The target is a protein-serine/threonine phosphatase from Batrachochytrium dendrobatidis.

Target sequence: MHRVRDLHDGRKVVLTERVHEFLDWAQKYYEISVCSLGDQPYVDMVVNVLDPSRTVIRGIAYSARNEYMYISQSWSSRRPPKDLLSLFPYCAEREPGLPTIDPIIIDDNVSMWPADQQDNIIVVRENTQSKVWNVSLFPVVQQALSYVHESYFRQLDAWGASEKSQRGAPPTATGCYKEYLRRELSFKIASAPTGIVSDGPTGSVVAMPEAIATVSS

Starting minibinder: MAIDLRNIKDSDLIELVKKIAKERGLEEYAKNAKYLVPVFRKRFGNRLRIYALVILFHERPDGKVILLKVLIRFDEDGNVVKVFIREFELEPEE

Predicted starting complex, target first:
């Protein structure tokens, strides 16, 4: 069941069912950012509805339209591409001896991202072909994110403990997601029940894995 | 050459990127340079890396827009350490 919320400038936003439960879980493991094709004031208002204390969405709330603000008003109907470079420029670099840090993207529209970033995407989409297809979005995404987080930090620790002469490339979150897909042998594209859940209201969730403090024994 | 990282002015970054574009044969984009800067600071161990992202654009007569995203990494003294350029060709949405 989707919920409609009013923004104080009169616009409406449609929230995916149980989005708050998902975010409350995910923020324990990932730094959460948002990338949207709405303008920056719209994005800021939506984030305020989702997380008024900004204790959950601690990363960047970014409008891809910021990149178009200098072109002209005649382009206001155009959709800028989403791009990880605008949120996390350091992800474009690879340096020997440093971990590679890349995020996982959760989005229903793969084509809005550059081709070299599409492997970062857990694809979620509306299932409009069958009303009996009622697979909840968040258990599927949550299972993948749980695996990626655990696998990434386990592999990173092993990589860091290995001899420098024998080190290969460091692990990546995207590599761990590809590993997850192979192990599960099933890729389900979870969908929200409606076309109302689109790129516009909330945009893409971009999740950067975070290390969790461990309890010393 | 060196940018004052404590008081970064948009004009300084735009001039720097225009020089980079000229050196790389991309002067056409420098005519219509625009500036969108989040100055990003990211710590890697005991090192601080500082980035600026500058966007250049060129609108062609056929309505296509070419965007260049010029990512510049600075050291802590404001010297350019690395430049990365990504190009986008955009079409009107219809």
């Amino acid at each position: 069941m989707h919920r409609v919320r009013d923004l104080h400038d009169g616009r409406k936003v449609v929230l995916t069912e149980r989005v708050h439960e998902f975010l409350d879980w995910a923020q324990k493991y990932y730094e959460i950012s948002v990338c949207s094709l709405g303008d920056q004031p719209y994005v800021d208002m939506v984030v305020n509805v989702l997380d008024p204390s900004r204790t959950v969405i601690r990363g960047i709330a970014y409008s891809a339209r910021n990149e178009y603000m200098y072109i002209s008003q005649s382009w206001s109907s155009r959709r800028p591409p989403k791009d990880l470079l605008s949120l996390f420029p350091y992800c474009a670099e690879r340096e020997p001896g440093l971990p590679t840090i890349d995020p996982i993207i959760i989005d229903d529209n793969v084509s809005m991202w550059p081709a070299d970033q599409q492997d970062n995407i857990i694809v979620v989409r509306e299932n409009t072909q069958s009303k009996v297809w009622n697979v909840s979005l968040f258990p599927v995404v949550q299972q993948a994110l749980s695996y990626v987080h655990e696998s990434y930090f386990r592999q990173l620790d092993a990589w860091g403990a290995s001899e420098k002469s024998q080190r290969g490339a460091p692990p990546t979150a995207t590599g761990c997601y590809k590993e997850y897909l192979r192990r599960e042998l099933s890729f389900k594209i979870a969908s929200a029940p409606t076309g109302i859940v689109s790129d516009g209201p909330t945009g893409s969730v971009v999740a950067m894995p975070e290390a969790i403090a461990t309890v010393s024994s | 050459m060196a940018i004052d990282l404590r008081n970064i002015k948009d004009s300084d970054l735009i001039e720097l990127v225009k020089k980079i574009a000229k050196e790389r044969g991309l002067e056409e984009y420098a005519k219509n340079a625009k500036y969108l800067v989040p100055v990003f600071r990211k710590r890697f161990g005991n090192r601080l890396r500082i980035y600026a992202l500058v966007i250049l654009f060129h609108e062609r007569p056929d309505g296509k827009v070419i965007l260049l995203k010029v990512l510049i990494r600075f050291d802590e003294d404001g010297n350019v350490v690395k430049v990365f350029i990504r190009e986008f060709e955009l079409e009107p949405e219809e």

All structures and binding effects here are computer predictions, not measurements.

Problem: The template, meaning the best binder so far, receives K34E, K42N and F44L in strand 1. K34 contacts target Y70, K42 target Y90, and F44 target Y90 and I101. How does the mutant compare?

Solution: The predicted effect is neutral, so the template stays. N42 still meets Y90, while E34 only brushes target I71–Q73 and W75, and L44 grazes I101. The original contacts seem to have some slack.

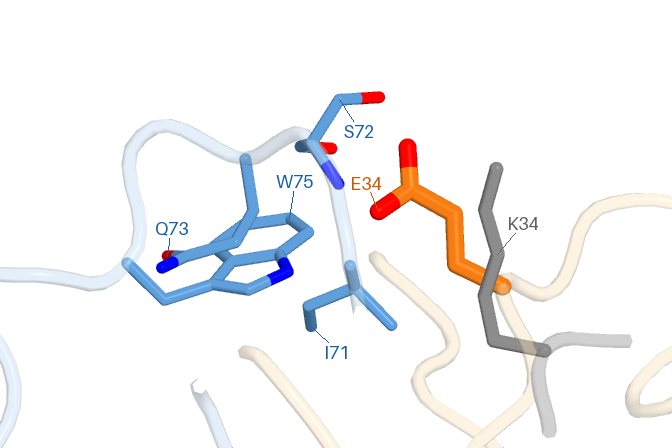
K34E near target I71, S72, Q73 and W75, with the old side chain gray, the new orange and the target blue. Each close-up shows one of several predicted models, with close polar atoms joined by dashes; the text counts only contacts that most of the models share.

Problem: F40 in strand 1 rests on target P89, and F57 in strand 2 on target Y70 and I71. What do F40R and F57N do?

Solution: The predicted effect is positive, and both edits enter the template. R40 keeps P89, adds target I60 and hydrogen-bonds to the backbone of target S86 and L87; N57 retains I71. Arginine's greasy stem and polar tip may suit this spot, though neither edit is tested alone.

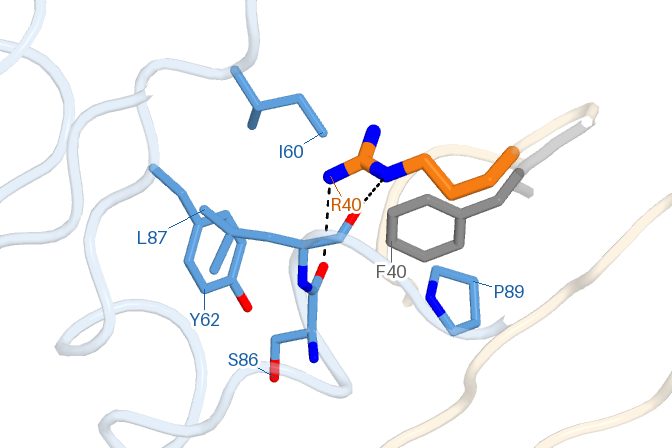
F40R with target I60, Y62, S86, L87 and P89.

Problem: Y35 in strand 1 touches target N66 and E67, hydrogen-bonding to N66. Binder loop residue E93 has no stable contact. What follows from Y35H and E93R?

Solution: With a neutral predicted effect, neither is kept. H35 loses its hold, but R93 meets target S77, and binder L36 gains target E67 and Y70, perhaps compensating.

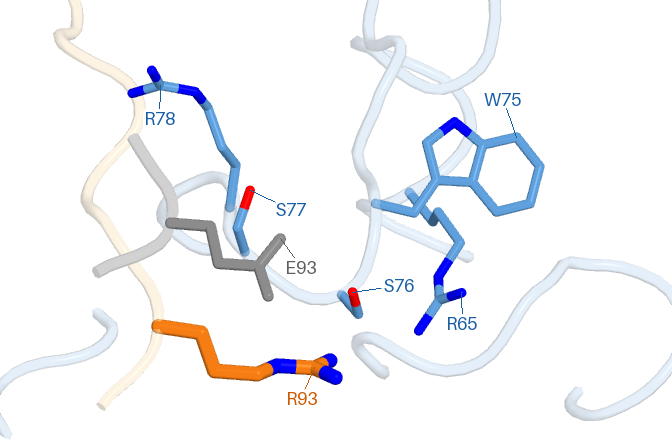
E93R near target R65 and W75–R78.

Problem: L53 in strand 2 touches target S86, and K82 in strand 4 grazes target E93. How do L53V and K82E fare?

Solution: The template stays, since the predicted effect is negligible. V53 shifts to target P89. E82 puts like charge beside target E93, possibly offset by a new salt bridge from binder R47 to target E95.

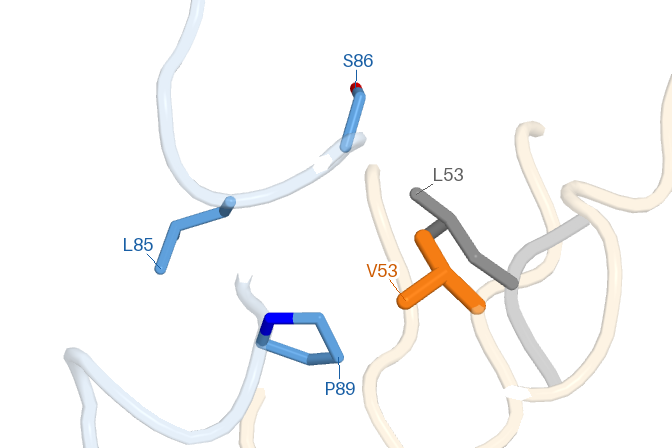
L53V with target L85, S86 and P89.

Problem: Strand residues F44 and L53 lean on target Y90 and S86, respectively. What about F44P with L53F?

Solution: This mutant's predicted effect is negative, and it is discarded. P44 touches target Y90 and I101, and F53 target L85 and S86, but binder R40 loses target I60, L87 and P89. Proline may distort the strand, or the larger ring may crowd R40.

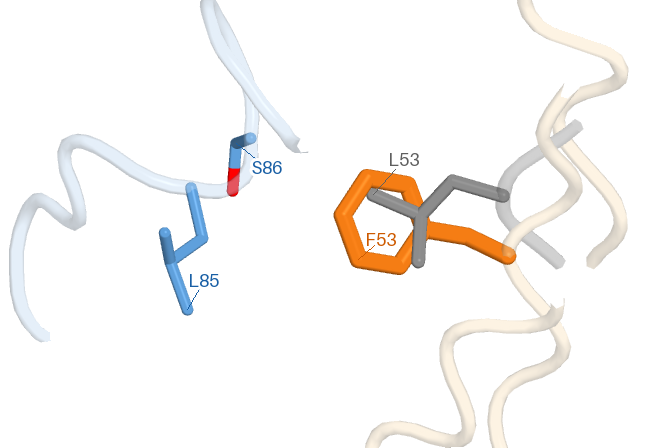
L53F with target L85 and S86.

Problem: V65 in strand 3 touches target I71, K82 skims target E93, and the binder's own E93 lacks a stable partner. Do V65L, K82R and E93N matter?

Solution: Their predicted effect is neutral, and the template stands. L65 meets target W75, R82 forms a salt bridge with target E93, and N93 hydrogen-bonds to the target's S77 backbone. Such polar links may barely repay the cost of shedding water.

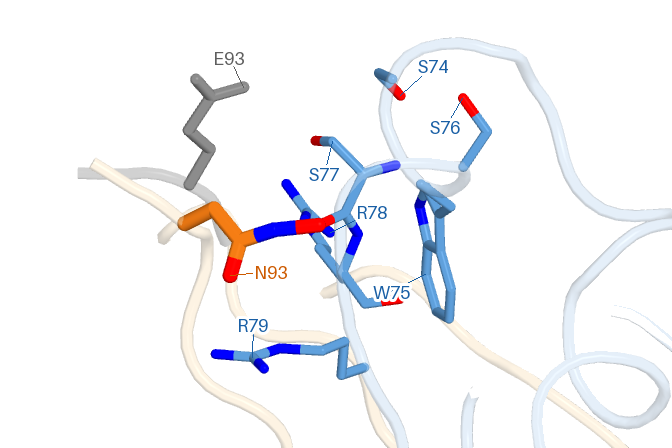
E93N near target S74–R79.

Problem: Loop residue L90 lightly brushes target I71, W75 and P80. What does L90F alone do?

Solution: It is not adopted, having a neutral predicted effect. The ring settles against target R79 and P80 while binder N57 loses target I71, perhaps an even trade.

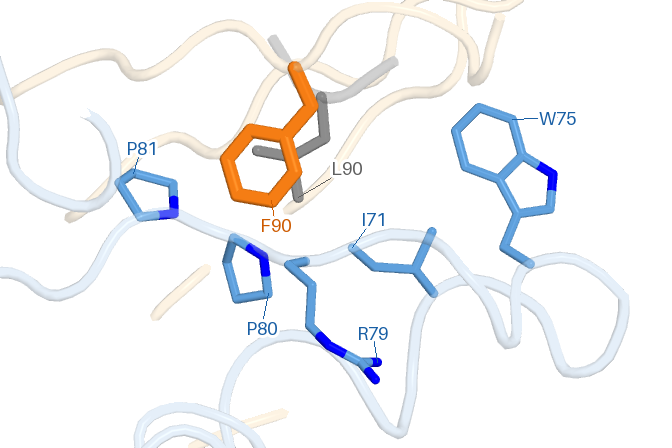
L90F near target I71, W75 and R79–P81.

Problem: I55, L71 and F84, in strands 2, 3 and 4, contact target E67, P89 and E93, respectively. How do I55T, L71M and F84Y compare?

Solution: Again the predicted effect is neutral, leaving the template unchanged. All three contacts fade, but binder E59 and E91 gain hydrogen bonds to target S74 and R79, which may balance the loss.

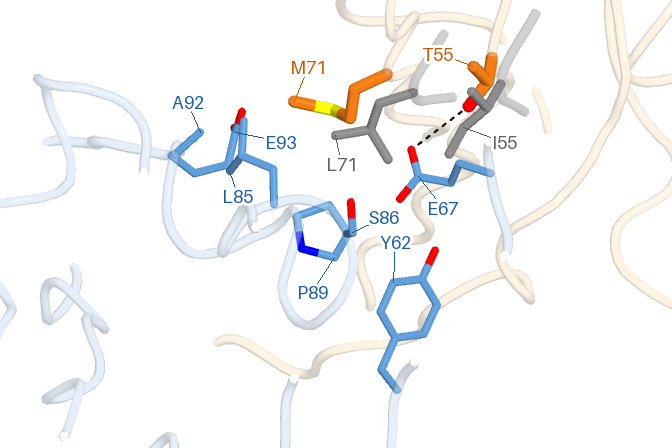
L71M and I55T near target E67, S86, P89 and E93.

Problem: Y51 in strand 2 touches target P89 and Y90 and hydrogen-bonds to target E93. In strand 4, R86 touches target L85 and pairs with target D116, while F88 covers target P114. What happens with Y51F, R86F and F88A?

Solution: A negative predicted effect rules this mutant out. F51 and F86 keep nonpolar contacts but lose the acidic partners, and A88 only grazes target P81. Lost polar bonds, lost bulk or both could be responsible.

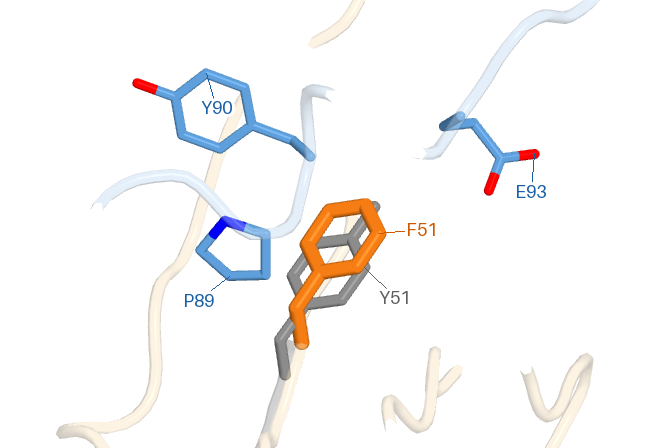
Y51F with target P89, Y90 and E93.

Problem: K69 in strand 3 forms salt bridges with target E67 and D83, touches target L85 and hydrogen-bonds to target S86. What does K69A do?

Solution: The predicted effect is strongly negative, and the template stays. The mutant cannot be placed reliably on the target, so its contacts are unknown. Alanine has neither charge nor reach, suggesting that lysine anchors the binder between these acids.

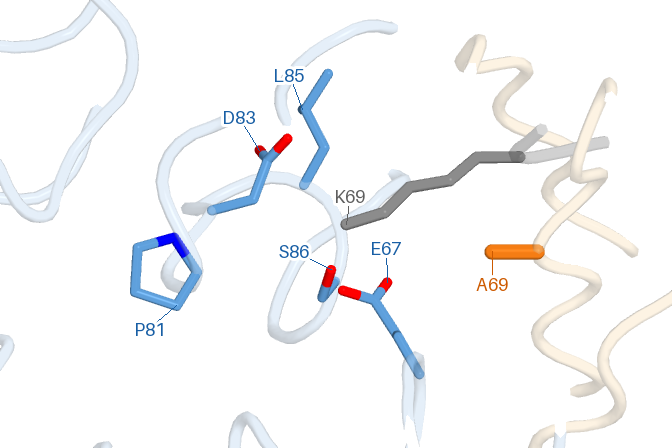
K69A with target E67, P81, D83, L85 and S86.

Problem: F84 in strand 4 lies against target E93. Does F84I change anything?

Solution: The predicted effect is negligible, so F84 remains. I84 only skims target A92 and E93; the ring's contact appears dispensable.

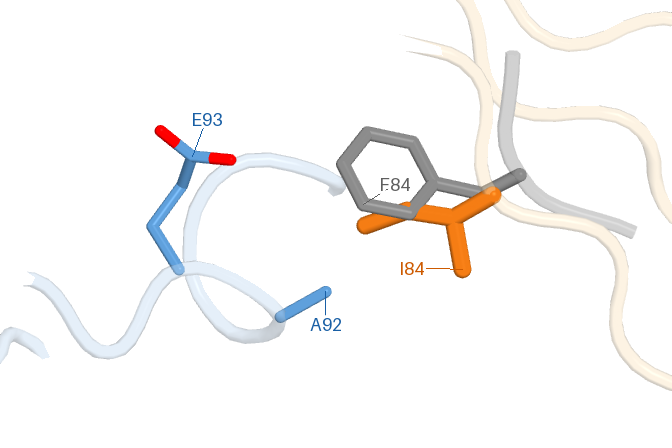
F84I near target A92 and E93.

Problem: In the binder's tail, L90 brushes target I71, W75 and P80, and E93 holds nothing consistently. What comes of L90I and E93M?

Solution: Neither is retained, as the predicted effect is neutral. I90 meets target Y68 and R78, M93 lies along target S77–R79, and both make backbone hydrogen bonds. Contacts between flexible segments may be worth little.

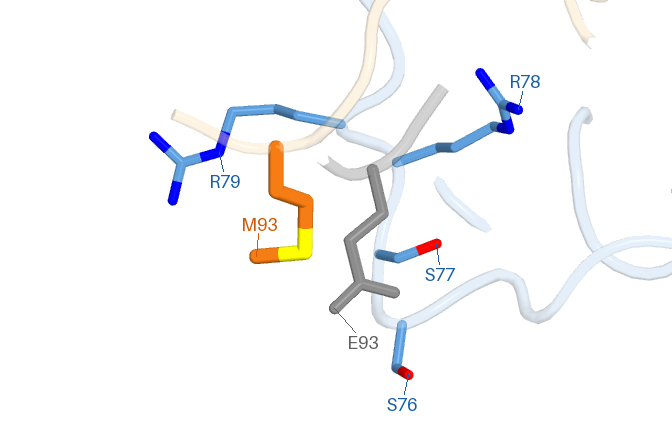
E93M with target S76–R79.

Problem: R49 in strand 2 forms salt bridges with target E93 and E95, and L71 in strand 3 touches target P89. How do R49L and L71Q fare?

Solution: The predicted effect is neutral, and the template carries on. Q71 keeps P89. L49 loses the bridges, but binder K82 and R47 pair with those acids, apparently standing in.

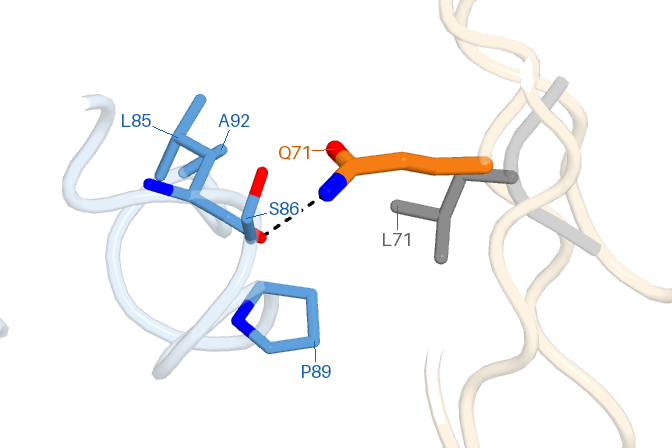
L71Q near target L85, S86, P89 and A92.

Problem: Strand residues N57 and L71 touch target I71 and P89, respectively; R86 contacts target L85 and pairs with target D116. What do N57S, L71Q and R86N do?

Solution: Their predicted effect is strongly negative, and they are dropped. S57 loses stable contact, Q71 keeps P89, and N86 loses the salt bridge and scarcely reaches L85. Since L71Q was tolerated in the previous mutant, suspicion falls on the other two edits.

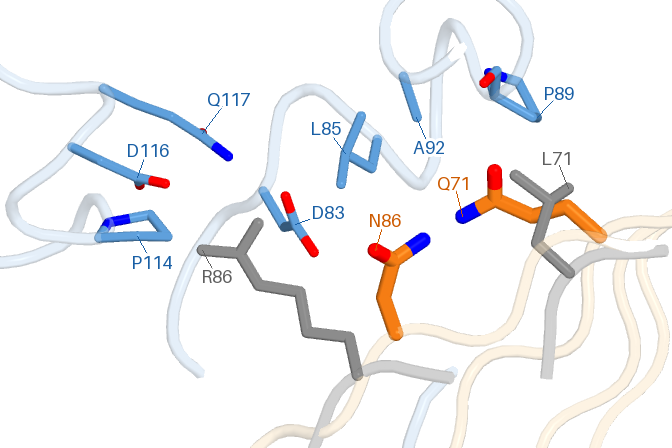
R86N and L71Q near target D83, L85, P89 and D116.

Problem: P38 in strand 1 makes no lasting target contact. What does P38I do?

Solution: Here the predicted effect is positive, and I38 joins the template. It nestles against target Y62, while binder L36 gains target E67 and M69, and N57 hydrogen-bonds to the M69 backbone. Isoleucine probably supplies both nonpolar surface and a more regular strand.

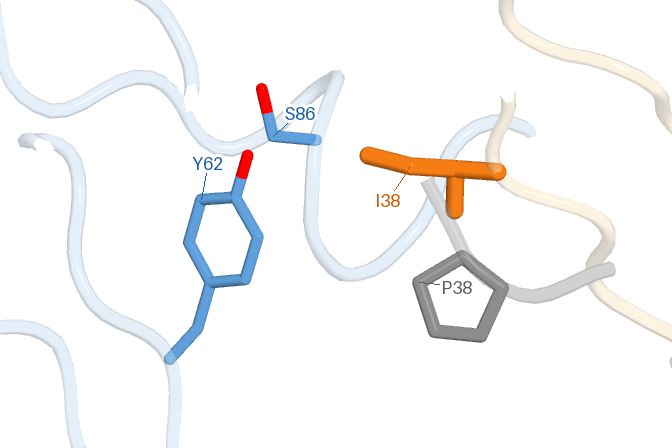
P38I with target Y62 and S86.

Problem: Loop residue G45 and strand 4's V83 have no stable contacts, while L67 in strand 3 touches target E67. What about G45Y, L67M and V83T?

Solution: All three are carried forward, with a positive predicted effect. Y45 meets target P99, M67 adds target P81, and T83 stays uninvolved. Binder N57 and G63 gain hydrogen bonds to target Y70 and R78. Wider coverage of the prolines may help, but no edit can be credited separately.

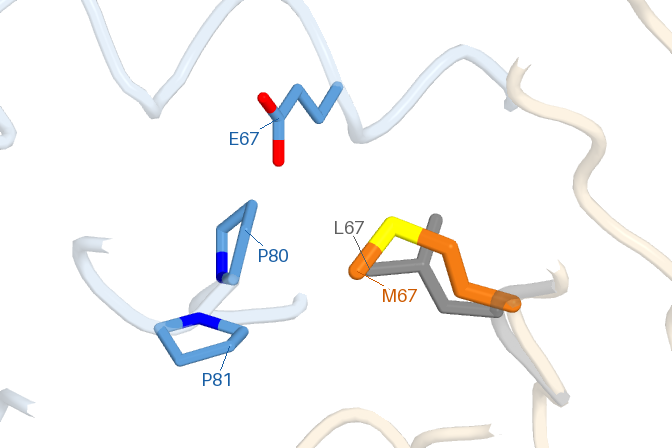
L67M with target E67, P80 and P81.

Problem: L36 in strand 1 touches target N66, E67 and M69. In the tail, L90 contacts target Y68 and R78, and E91 shares a backbone hydrogen bond with target R79. How do L36M, L90F and E91P fare?

Solution: The predicted effect is negative, so the template is kept. M36 adds target Y62, and F90 trades R78 for target P80. P91 loses the backbone bond, and binder M67 loses target P81. Proline's missing backbone NH is a plausible cause, though untested alone.

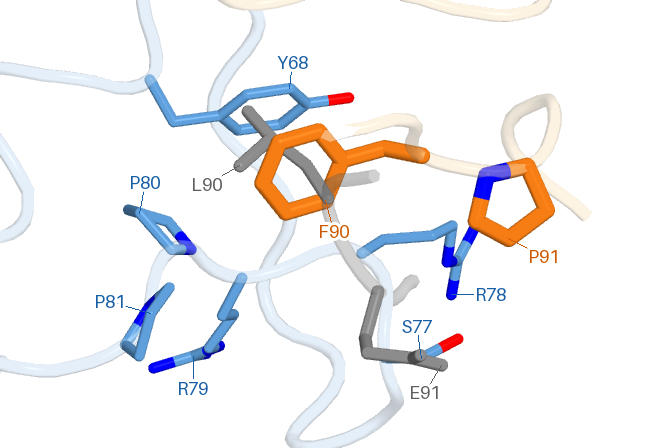
L90F and E91P near target Y68 and S77–P81.

The best design carries P38I, F40R, G45Y, F57N, L67M and V83T. Its predicted effect relative to the start is strongly positive, and its interface is modelled with confidence.

Final sequence: MAIDLRNIKDSDLIELVKKIAKERGLEEYAKNAKYLVIVRRKRFYNRLRIYALVILNHERPDGKVIMLKVLIRFDEDGNVVKTFIREFELEPEE

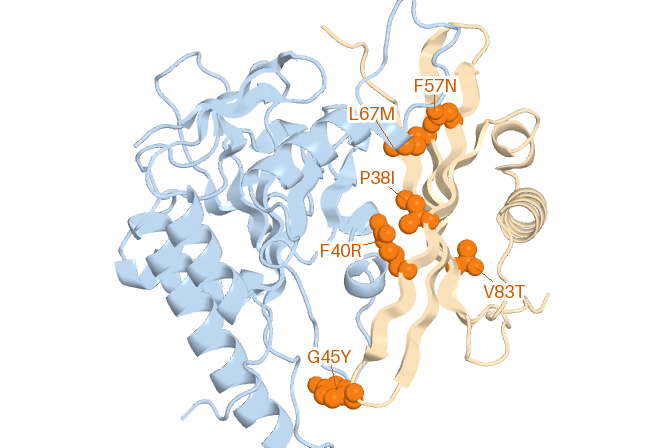
The final complex, with the target pale blue, the binder pale orange and changed side chains as orange spheres.

The predictions favor a binder sheet that offers positive charges to the target's acids. The clearest case is K69, between target E67 and D83. With less certainty, they favor R86 near target D83 and D116, and Y51's hydroxyl at target E93.

Around these, they favor nonpolar surface against target rings: I38 on Y62 and, from combined edits, Y45 on P99, M67 on P81 and F88 on P114. R40 and N57 provide polar groups for the target's backbone. Binder positions 82, 84 and 93 appear permissive. The predictions argue against truncating K69 and, more tentatively, against shortening N57 or R86, placing a large ring at 53, or using proline at 38, 44 or 91.